# Reshaping an antibody Fv against the ribosomal silencing factor RsfS

The target, RsfS from Bacteroidota: MNQRLDVIVDAMQDIKAKNIVKIDLRKLTDRPTDFFVVCEGESVTQVASIADNIQMRLKRELSEHPKSVNGGLVAKWVCLDYFDTIIHVFYPETRAFYELEDLWSDGEFTTYEDV

The starting Fv, with heavy-chain and light-chain variable domains: VH: EVQLVESGGGLVQPGGSLRLSCAASGFTFSSSLMNWVRQAPGKGLEWVGEILNYWFAGTTHYAESVKGRFTISRDDSKNSLYLQMNSLKTEDTAVYYCARKNVTVYYDDDYDYSFDPWGQGTTVTVSS VL: DIVMTQTPLSLSVTPGQPASISCKSSQSLQFSNGKSFLNWVLQKPGQSPQRLIYEASNRASGVPDRFSGSGSGTDFTLKISRVEAEDVGVYYCMQMDLGITFGQGTKLEIK

This is the structural model for those sequences.
Amino acid sequence: MNQRLDVIVDAMQDIKAKNIVKIDLRKLTDRPTDFFVVCEGESVTQVASIADNIQMRLKRELSEHPKSVNGGLVAKWVCLDYFDTIIHVFYPETRAFYELEDLWSDGEFTTYEDV
Amino acid sequence: EVQLVESGGGLVQPGGSLRLSCAASGFTFSSSLMNWVRQAPGKGLEWVGEILNYWFAGTTHYAESVKGRFTISRDDSKNSLYLQMNSLKTEDTAVYYCARKNVTVYYDDDYDYSFDPWGQGTTVTVSS
Amino acid sequence: DIVMTQTPLSLSVTPGQPASISCKSSQSLQFSNGKSFLNWVLQKPGQSPQRLIYEASNRASGVPDRFSGSGSGTDFTLKISRVEAEDVGVYYCMQMDLGITFGQGTKLEIK
């Protein structure tokens, strides 16, 4: 469990993702999953590169494959569903508009420094 | 056939509450982005709010005019979209439509956005 | 919020003549693939709104080819090459980049 989350955060940092936040939802009864890991890339190309690196690192290091990868808000919000963990990679304007963290503000938040 | 059908409209007094429903058929509801749009008598279209699909954790967003008073929810097992309206005001009087925000992703990473279908609407009247 | 401004707000056209409706957004709606998050919607009298043009220039299924959309960035145009009686109604442009915003509407009438 911690190993997966550590790989995800490190993979985000590899591509210089900004404003990395983990949200632990396990104490919430109406939760969509156990954890969110949220970050942003400063261009649509960087958003895609971050998402690709996470998938590659989880596959190579932990033999893990996503249940699904989003096709909804193309290039501005990529969502990787790893069953108990959903990874959100945002373009900054999109992150500010939807306020995902405010919606789930009752979760337990961990912030990570930019690298 | 892709179809959306709204229901639950009616007459309600200011300060009251009402819950609208939207039944979906003919498409994969759980992956769809859903919206409420309203139209006051003799006026133009006004966006009310959006609820995203499962991939985006069912995130909601609202027009400033309804924020804090209206709540959008969905039940993917029933192919249904809901609008809970609380603290209703006379300016909330309108025909309420549900509509799908459609994204089509093609093989070569190309994609199309569209906003269809629209339901037939359900009328909400807020008056003393 | 992205503001959508339509001109004109009312249009009276002799059958068979062209019509043109302008729509401006307060910020660019263009995506990196060159597509724009801009739709045109028609509401005929007594009916619910219906899709007319999506992604600025693509006609929805069943829409006659006398309708065309053009433009990119902040400036968009809907054209009807030859207006017919069945084209009466209110035309809205709408953005779908950040949430949804509609223009004020353009009422098309026949002279």

The site on RsfS centres on a loop from G71 to K76. Around it lie strand residues, including K67, V69, N70, W77, C79 and D81, and helical residues, including Q55, F97, Y98 and W104.

All structures and binding outcomes here are computed, and none is measured. Numbering is sequential along each chain and follows no antibody scheme. Each trial modifies the running best, initially the starting Fv.

## Trial 1

Would dropping heavy-chain Y54F + light-chain D97I from the panel mean missing a better binder? The positions lie in CDR-H2 and CDR-L3, with unknown contacts because the starting Fv cannot be placed reliably.

No, predicted binding declines. The variant cannot be placed either, so contacts do not explain the cost of removing this hydroxyl and carboxylate.

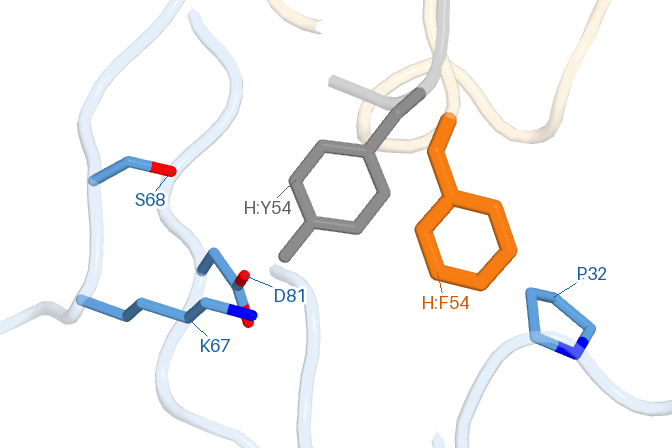
Heavy-chain Y54F, with the old side chain gray, the new one orange, and target P32, K67, S68 and D81 blue. The close-ups each come from a single predicted structure, whose polar contacts are dashed; some don't hold up in repeat predictions, and the text doesn't count them.

## Trial 2

Does heavy-chain L33W + G58Y outperform the running best? Neither residue, in CDR-H1 and CDR-H2 respectively, has known contacts yet.

Yes, it is predicted to bind better, and both swaps carry forward. A defined pose emerges, with the tryptophan against target G72 and L73 and the tyrosine grazing target L103. Added aromatic surface may help seat the Fv, though neither swap is tested alone.

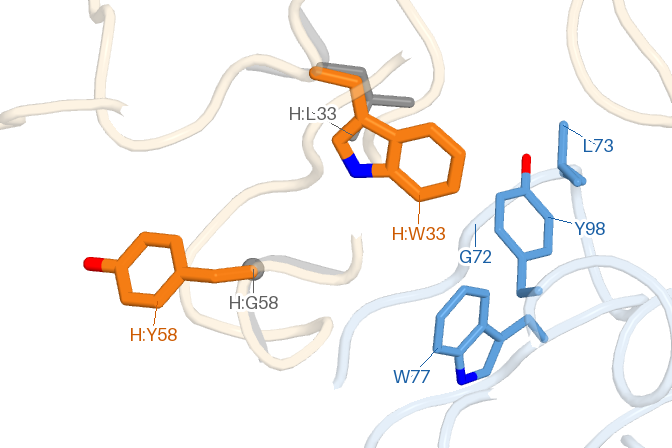
Heavy-chain L33W + G58Y with target G72, L73, W77 and Y98.

## Trial 3

Gain, loss or no change from heavy-chain L52Y + light-chain G99T? The CDR-H2 leucine rests on target W77 and Y98, while the CDR-L3 glycine brushes target F97 and Y98.

A large predicted loss. The pose becomes uncertain. Tyrosine may be too bulky for the leucine's place against two aromatic rings, but the threonine could also contribute.

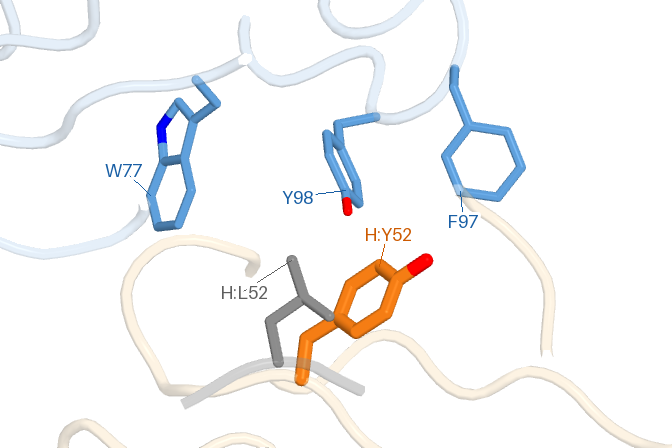
Heavy-chain L52Y with target W77, F97 and Y98.

## Trial 4

How does heavy-chain W55T affect binding strength? This CDR-H2 tryptophan hydrogen-bonds to target S68 and lies against N70.

Predicted strength increases, and the swap is kept. Threonine meets target N70 and C79, while heavy-chain Y106 gains contact with target A48. A compact side chain probably fits these strands better, even without the hydrogen bond.

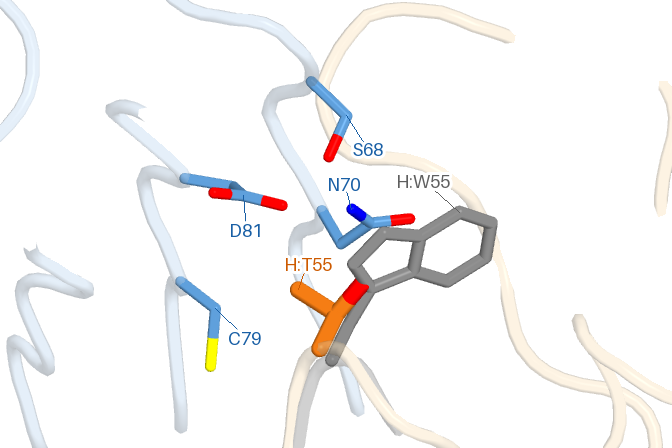
Heavy-chain W55T with target S68, N70, C79 and D81.

## Trial 5

What happens to binding with heavy-chain A57G? The alanine, in CDR-H2, sits against target F36.

It improves in the prediction, giving a new running best. The glycine backbone hydrogen-bonds to target W104. Heavy-chain Y54 trades a bond to the target's P32 backbone for bonds to K67 and D81, and heavy-chain Y58 settles on target P32. Heavy-chain W33 and T55 lose contact with target L73 and N70, respectively. Glycine's backbone freedom plausibly lets the loop reseat.

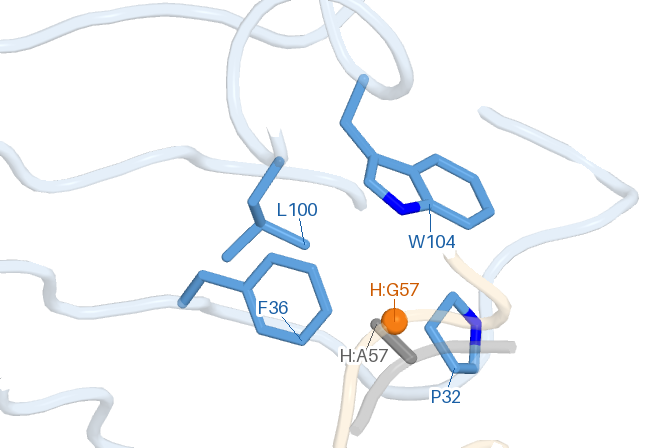
Heavy-chain A57G with target P32, F36, L100 and W104.

## Trial 6

Would skipping heavy-chain K101I + light-chain N33G mean missing a better binder? The CDR-H3 lysine just reaches target Y98, and the CDR-L1 asparagine has no lasting target contact.

No, predicted binding falls sharply. No reliable pose remains. Such sparse contacts cannot explain the drop, although either residue might support its loop's shape.

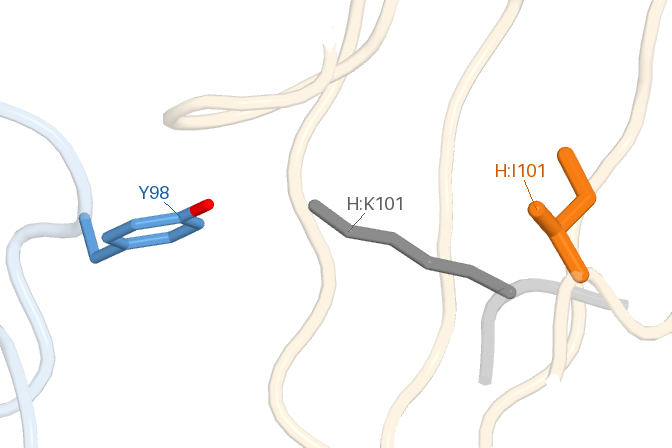
Heavy-chain K101I, overlaid on the earlier design's pose, with target Y98.

## Trial 7

Does heavy-chain Y54K outperform the running best? The CDR-H2 tyrosine hydrogen-bonds to target K67 and D81 and leans on I86.

No, predicted performance is on par, and tyrosine stays. Lysine lies against target P32 instead, and heavy-chain Y107 loses its bond to target Q55. The tyrosine's hydrogen bonds therefore seem replaceable.

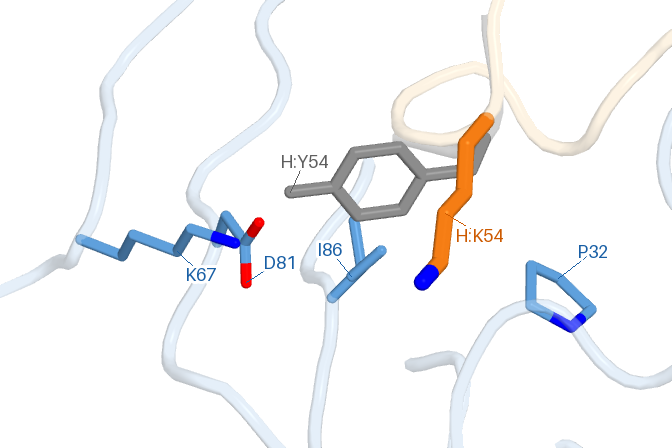
Heavy-chain Y54K with target P32, K67, D81 and I86.

## Trial 8

Gain, loss or no change from heavy-chain F56H? This CDR-H2 phenylalanine nestles among target N70, W77 and C79.

A large loss in predicted binding. The Fv no longer has a dependable placement. Histidine is smaller and more polar, which probably suits this largely hydrophobic patch poorly.

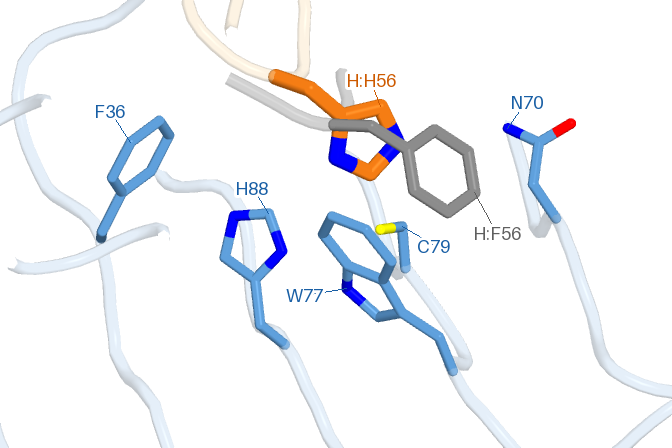
Heavy-chain F56H, overlaid on the earlier design's pose, with target F36, N70, W77, C79 and H88.

## Trial 9

How does light-chain S32Y affect binding strength? The CDR-L1 serine only skims target V44.

Predicted strength is essentially unaffected, so serine remains. Tyrosine reaches target V74 and A75, but covering more of this loop apparently adds little.

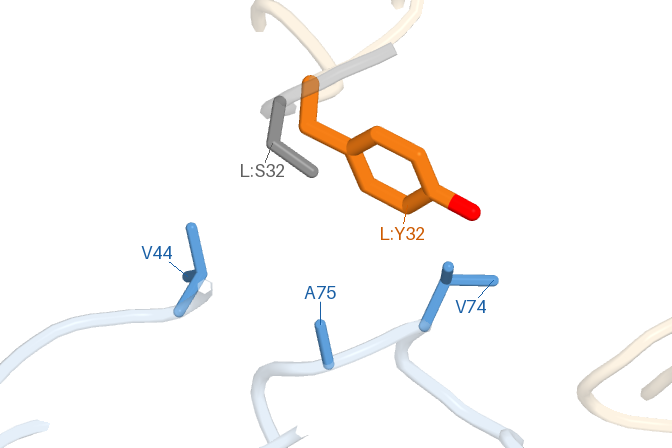
Light-chain S32Y with target V44, V74 and A75.

## Trial 10

What happens to binding with heavy-chain Y54D? The tyrosine bonds to target K67 and D81 and contacts I86.

Predicted binding gets weaker. Aspartate makes only glancing contact with target P32 and I86. Heavy-chain Y107 loses its bond to target Q55, and heavy-chain Y111 leaves target L73. Since lysine also gives up the tyrosine's bonds without penalty, the likelier problem is aspartate's short reach or its negative charge near target D81.

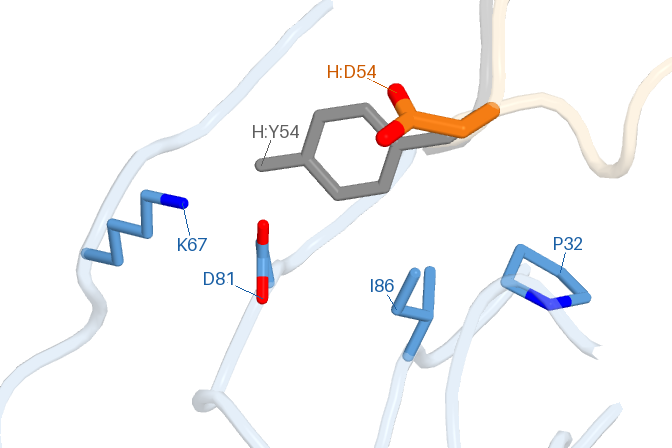
Heavy-chain Y54D with target P32, K67, D81 and I86.

## Trial 11

Would leaving out light-chain G99M mean missing a better binder? The CDR-L3 glycine lightly touches target F97 and Y98.

No, it is predicted to bind about the same, and glycine stays. Methionine rests on target F97, light-chain L98 picks up target Y98, and heavy-chain T59 shifts from target Y98 to L100. This tolerance suggests that heavy-chain L52Y is the larger problem in trial 3, though branched threonine may behave differently from methionine.

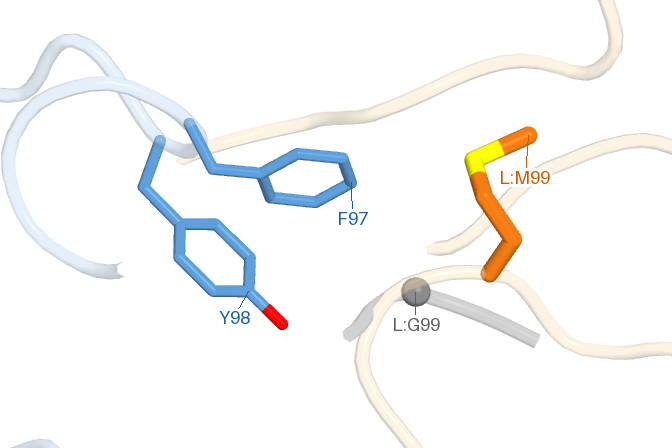
Light-chain G99M with target F97 and Y98.

## Trial 12

Does heavy-chain K101L + V105D outperform the running best? Within CDR-H3, the lysine grazes target Y98 and the valine covers target G71.

No, the two are on par in the prediction, and the pair is not adopted. Leucine finds no stable partner, and aspartate brushes target V69 and N70. Heavy-chain W33 and F56 gain packing on target G72, while target L73 exchanges heavy-chain Y111 for W33. These shifts may cancel out.

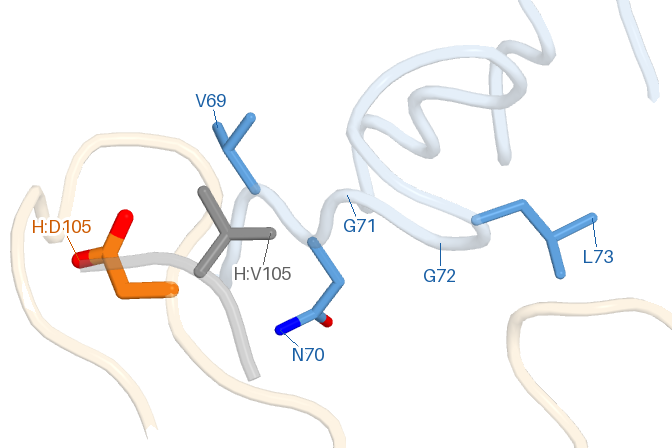
Heavy-chain V105D with target V69, N70, G71, G72 and L73.

## Trial 13

Gain, loss or no change from heavy-chain N53D + K101L? The CDR-H2 asparagine has no consistent target contact, and the lysine skims target Y98.

A predicted loss. Neither new residue holds on to the target, and heavy-chain Y107 loses its bond to target Q55. That bond also disappears harmlessly in trial 7, so the contacts leave this result unexplained.

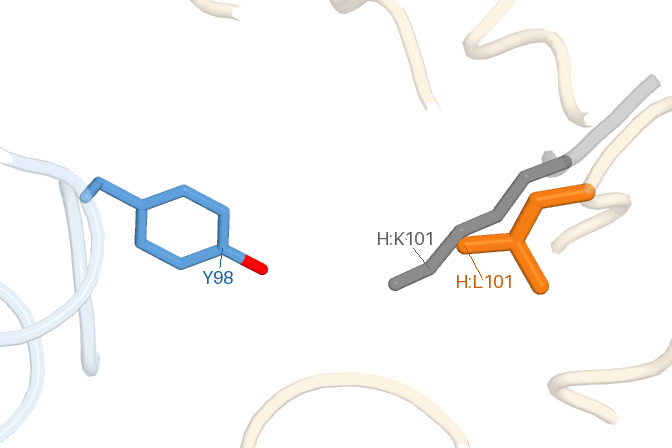
Heavy-chain K101L with target Y98.

## Trial 14

How does heavy-chain T55H + Y107S affect binding strength? The CDR-H2 threonine contacts target C79, and the CDR-H3 tyrosine hydrogen-bonds to target Q55.

Predicted strength decreases greatly. Histidine bonds to target S68, N70 and D81, but serine makes no lasting contact, and heavy-chain Y54 loses its bond to target K67. Packing around target G72 and L73 also shifts. Crowding by histidine, removal of the tyrosine ring, or both may outweigh the new hydrogen bonds.

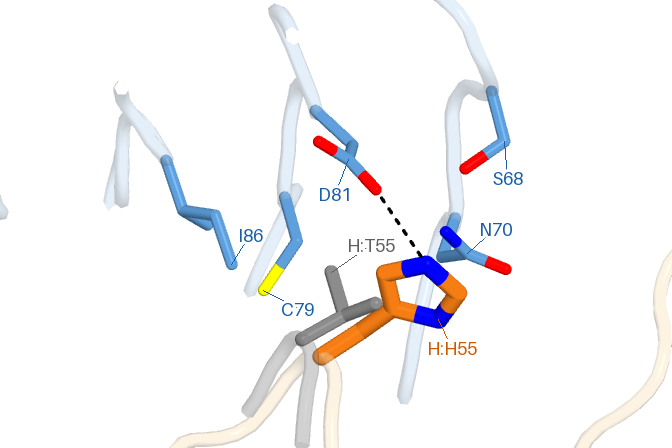
Heavy-chain T55H with target S68, N70, C79, D81 and I86.

## Trial 15

What happens to binding with heavy-chain V105D + light-chain F31I? The CDR-H3 valine lies on target G71, and the CDR-L1 phenylalanine on target V74.

It is predicted to improve, and both swaps carry forward. Isoleucine keeps the contact with target V74, while aspartate grazes target V69 and N70. Heavy-chain W33 and F56 close onto target G72, and heavy-chain Y106 onto target G71, as heavy-chain Y111 leaves target L73. A snugger fit over the glycines may help. Aspartate brings no net gain with its trial 12 partner, so the credit belongs to this pair.

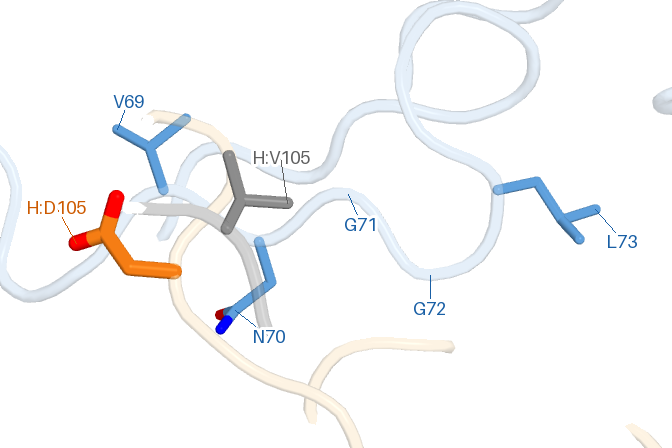
Heavy-chain V105D beside the target stretch from V69 to L73.

## Trial 16

Would dropping heavy-chain F56V mean missing a better binder? The CDR-H2 phenylalanine now contacts target N70, G72, W77 and C79.

No, predicted binding declines steeply. Valine keeps target W77 and reaches H88 but loses the rest. Heavy-chain T55 moves from target C79 to I86 and H88, and heavy-chain W33 meets target W77. With both histidine and valine faring badly, the position seems to need a large nonpolar ring.

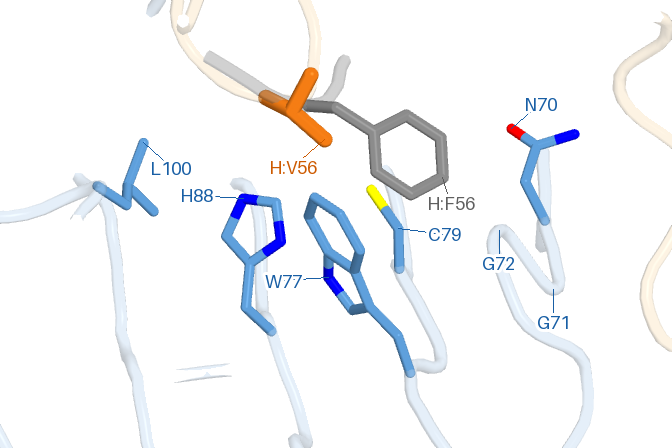
Heavy-chain F56V with target N70, G72, W77, C79 and H88.

## Trial 17

Does heavy-chain Y113F + light-chain M96H outperform the running best? The CDR-H3 tyrosine bonds to the target's G71 backbone and covers G72 and V74. The CDR-L3 methionine brushes target L73.

Yes, it is predicted to bind better, and both swaps are kept. Phenylalanine preserves the packing, histidine still only brushes target L73, and heavy-chain T104 gains a backbone-to-backbone bond with target G71. Removing the hydroxyl may free that glycine for its new partner, though neither swap is isolated.

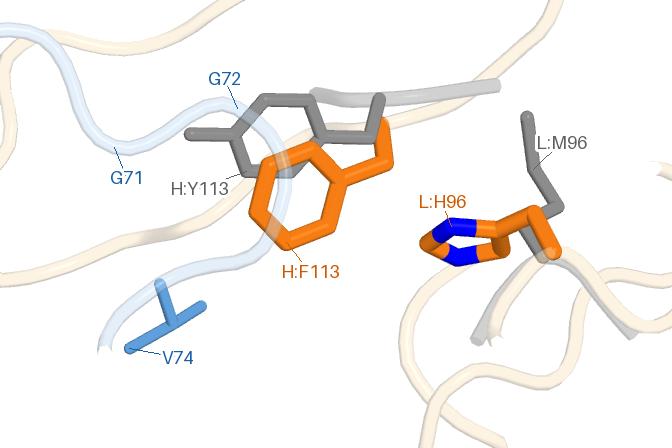
Heavy-chain Y113F + light-chain M96H with target G71, G72 and V74.

## What does RsfS want from a binder?

The overall best design: VH: EVQLVESGGGLVQPGGSLRLSCAASGFTFSSSWMNWVRQAPGKGLEWVGEILNYTFGYTTHYAESVKGRFTISRDDSKNSLYLQMNSLKTEDTAVYYCARKNVTDYYDDDYDFSFDPWGQGTTVTVSS VL: DIVMTQTPLSLSVTPGQPASISCKSSQSLQISNGKSFLNWVLQKPGQSPQRLIYEASNRASGVPDRFSGSGSGTDFTLKISRVEAEDVGVYYCMQHDLGITFGQGTKLEIK

It carries heavy-chain L33W + W55T + A57G + G58Y + V105D + Y113F and light-chain F31I + M96H. It is predicted to bind far better than the start, with a confidently modelled interface.

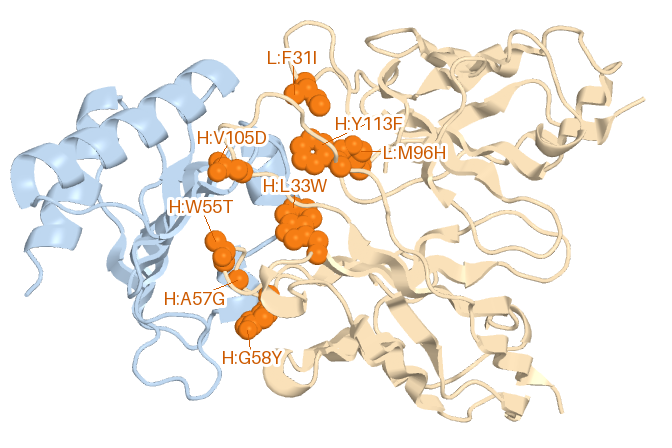
The final complex, with the target pale blue, the Fv pale orange, and side chains that differ from the start as orange spheres.

In heavy-chain CDR-H2, the predictions favor phenylalanine at 56 against target N70, W77 and C79, flanked by compact threonine at 55 and flexible glycine at 57. Leucine at heavy-chain 52 appears to suit target W77 and Y98, while heavy-chain 54 accepts tyrosine or lysine.

Around the target loop, they favor nonpolar cover from heavy-chain W33, Y106 and F113 and light-chain I31 and F37, with heavy-chain T104 and Y106 pairing backbone to backbone with target G71 and V69. Polar links complete the modelled interface: heavy-chain Y107 to target D52 and Q55, heavy-chain E50 to target Y98, and a salt bridge from light-chain D97 to target K76. None of these contributions is tested alone.

In the heavy chain, the predictions argue against a smaller or more polar residue at 56, tryptophan at 55 and aspartate at 54. Paired swaps also suggest caution about enlarging heavy-chain L52, shortening heavy-chain Y107 or removing the charge of light-chain D97.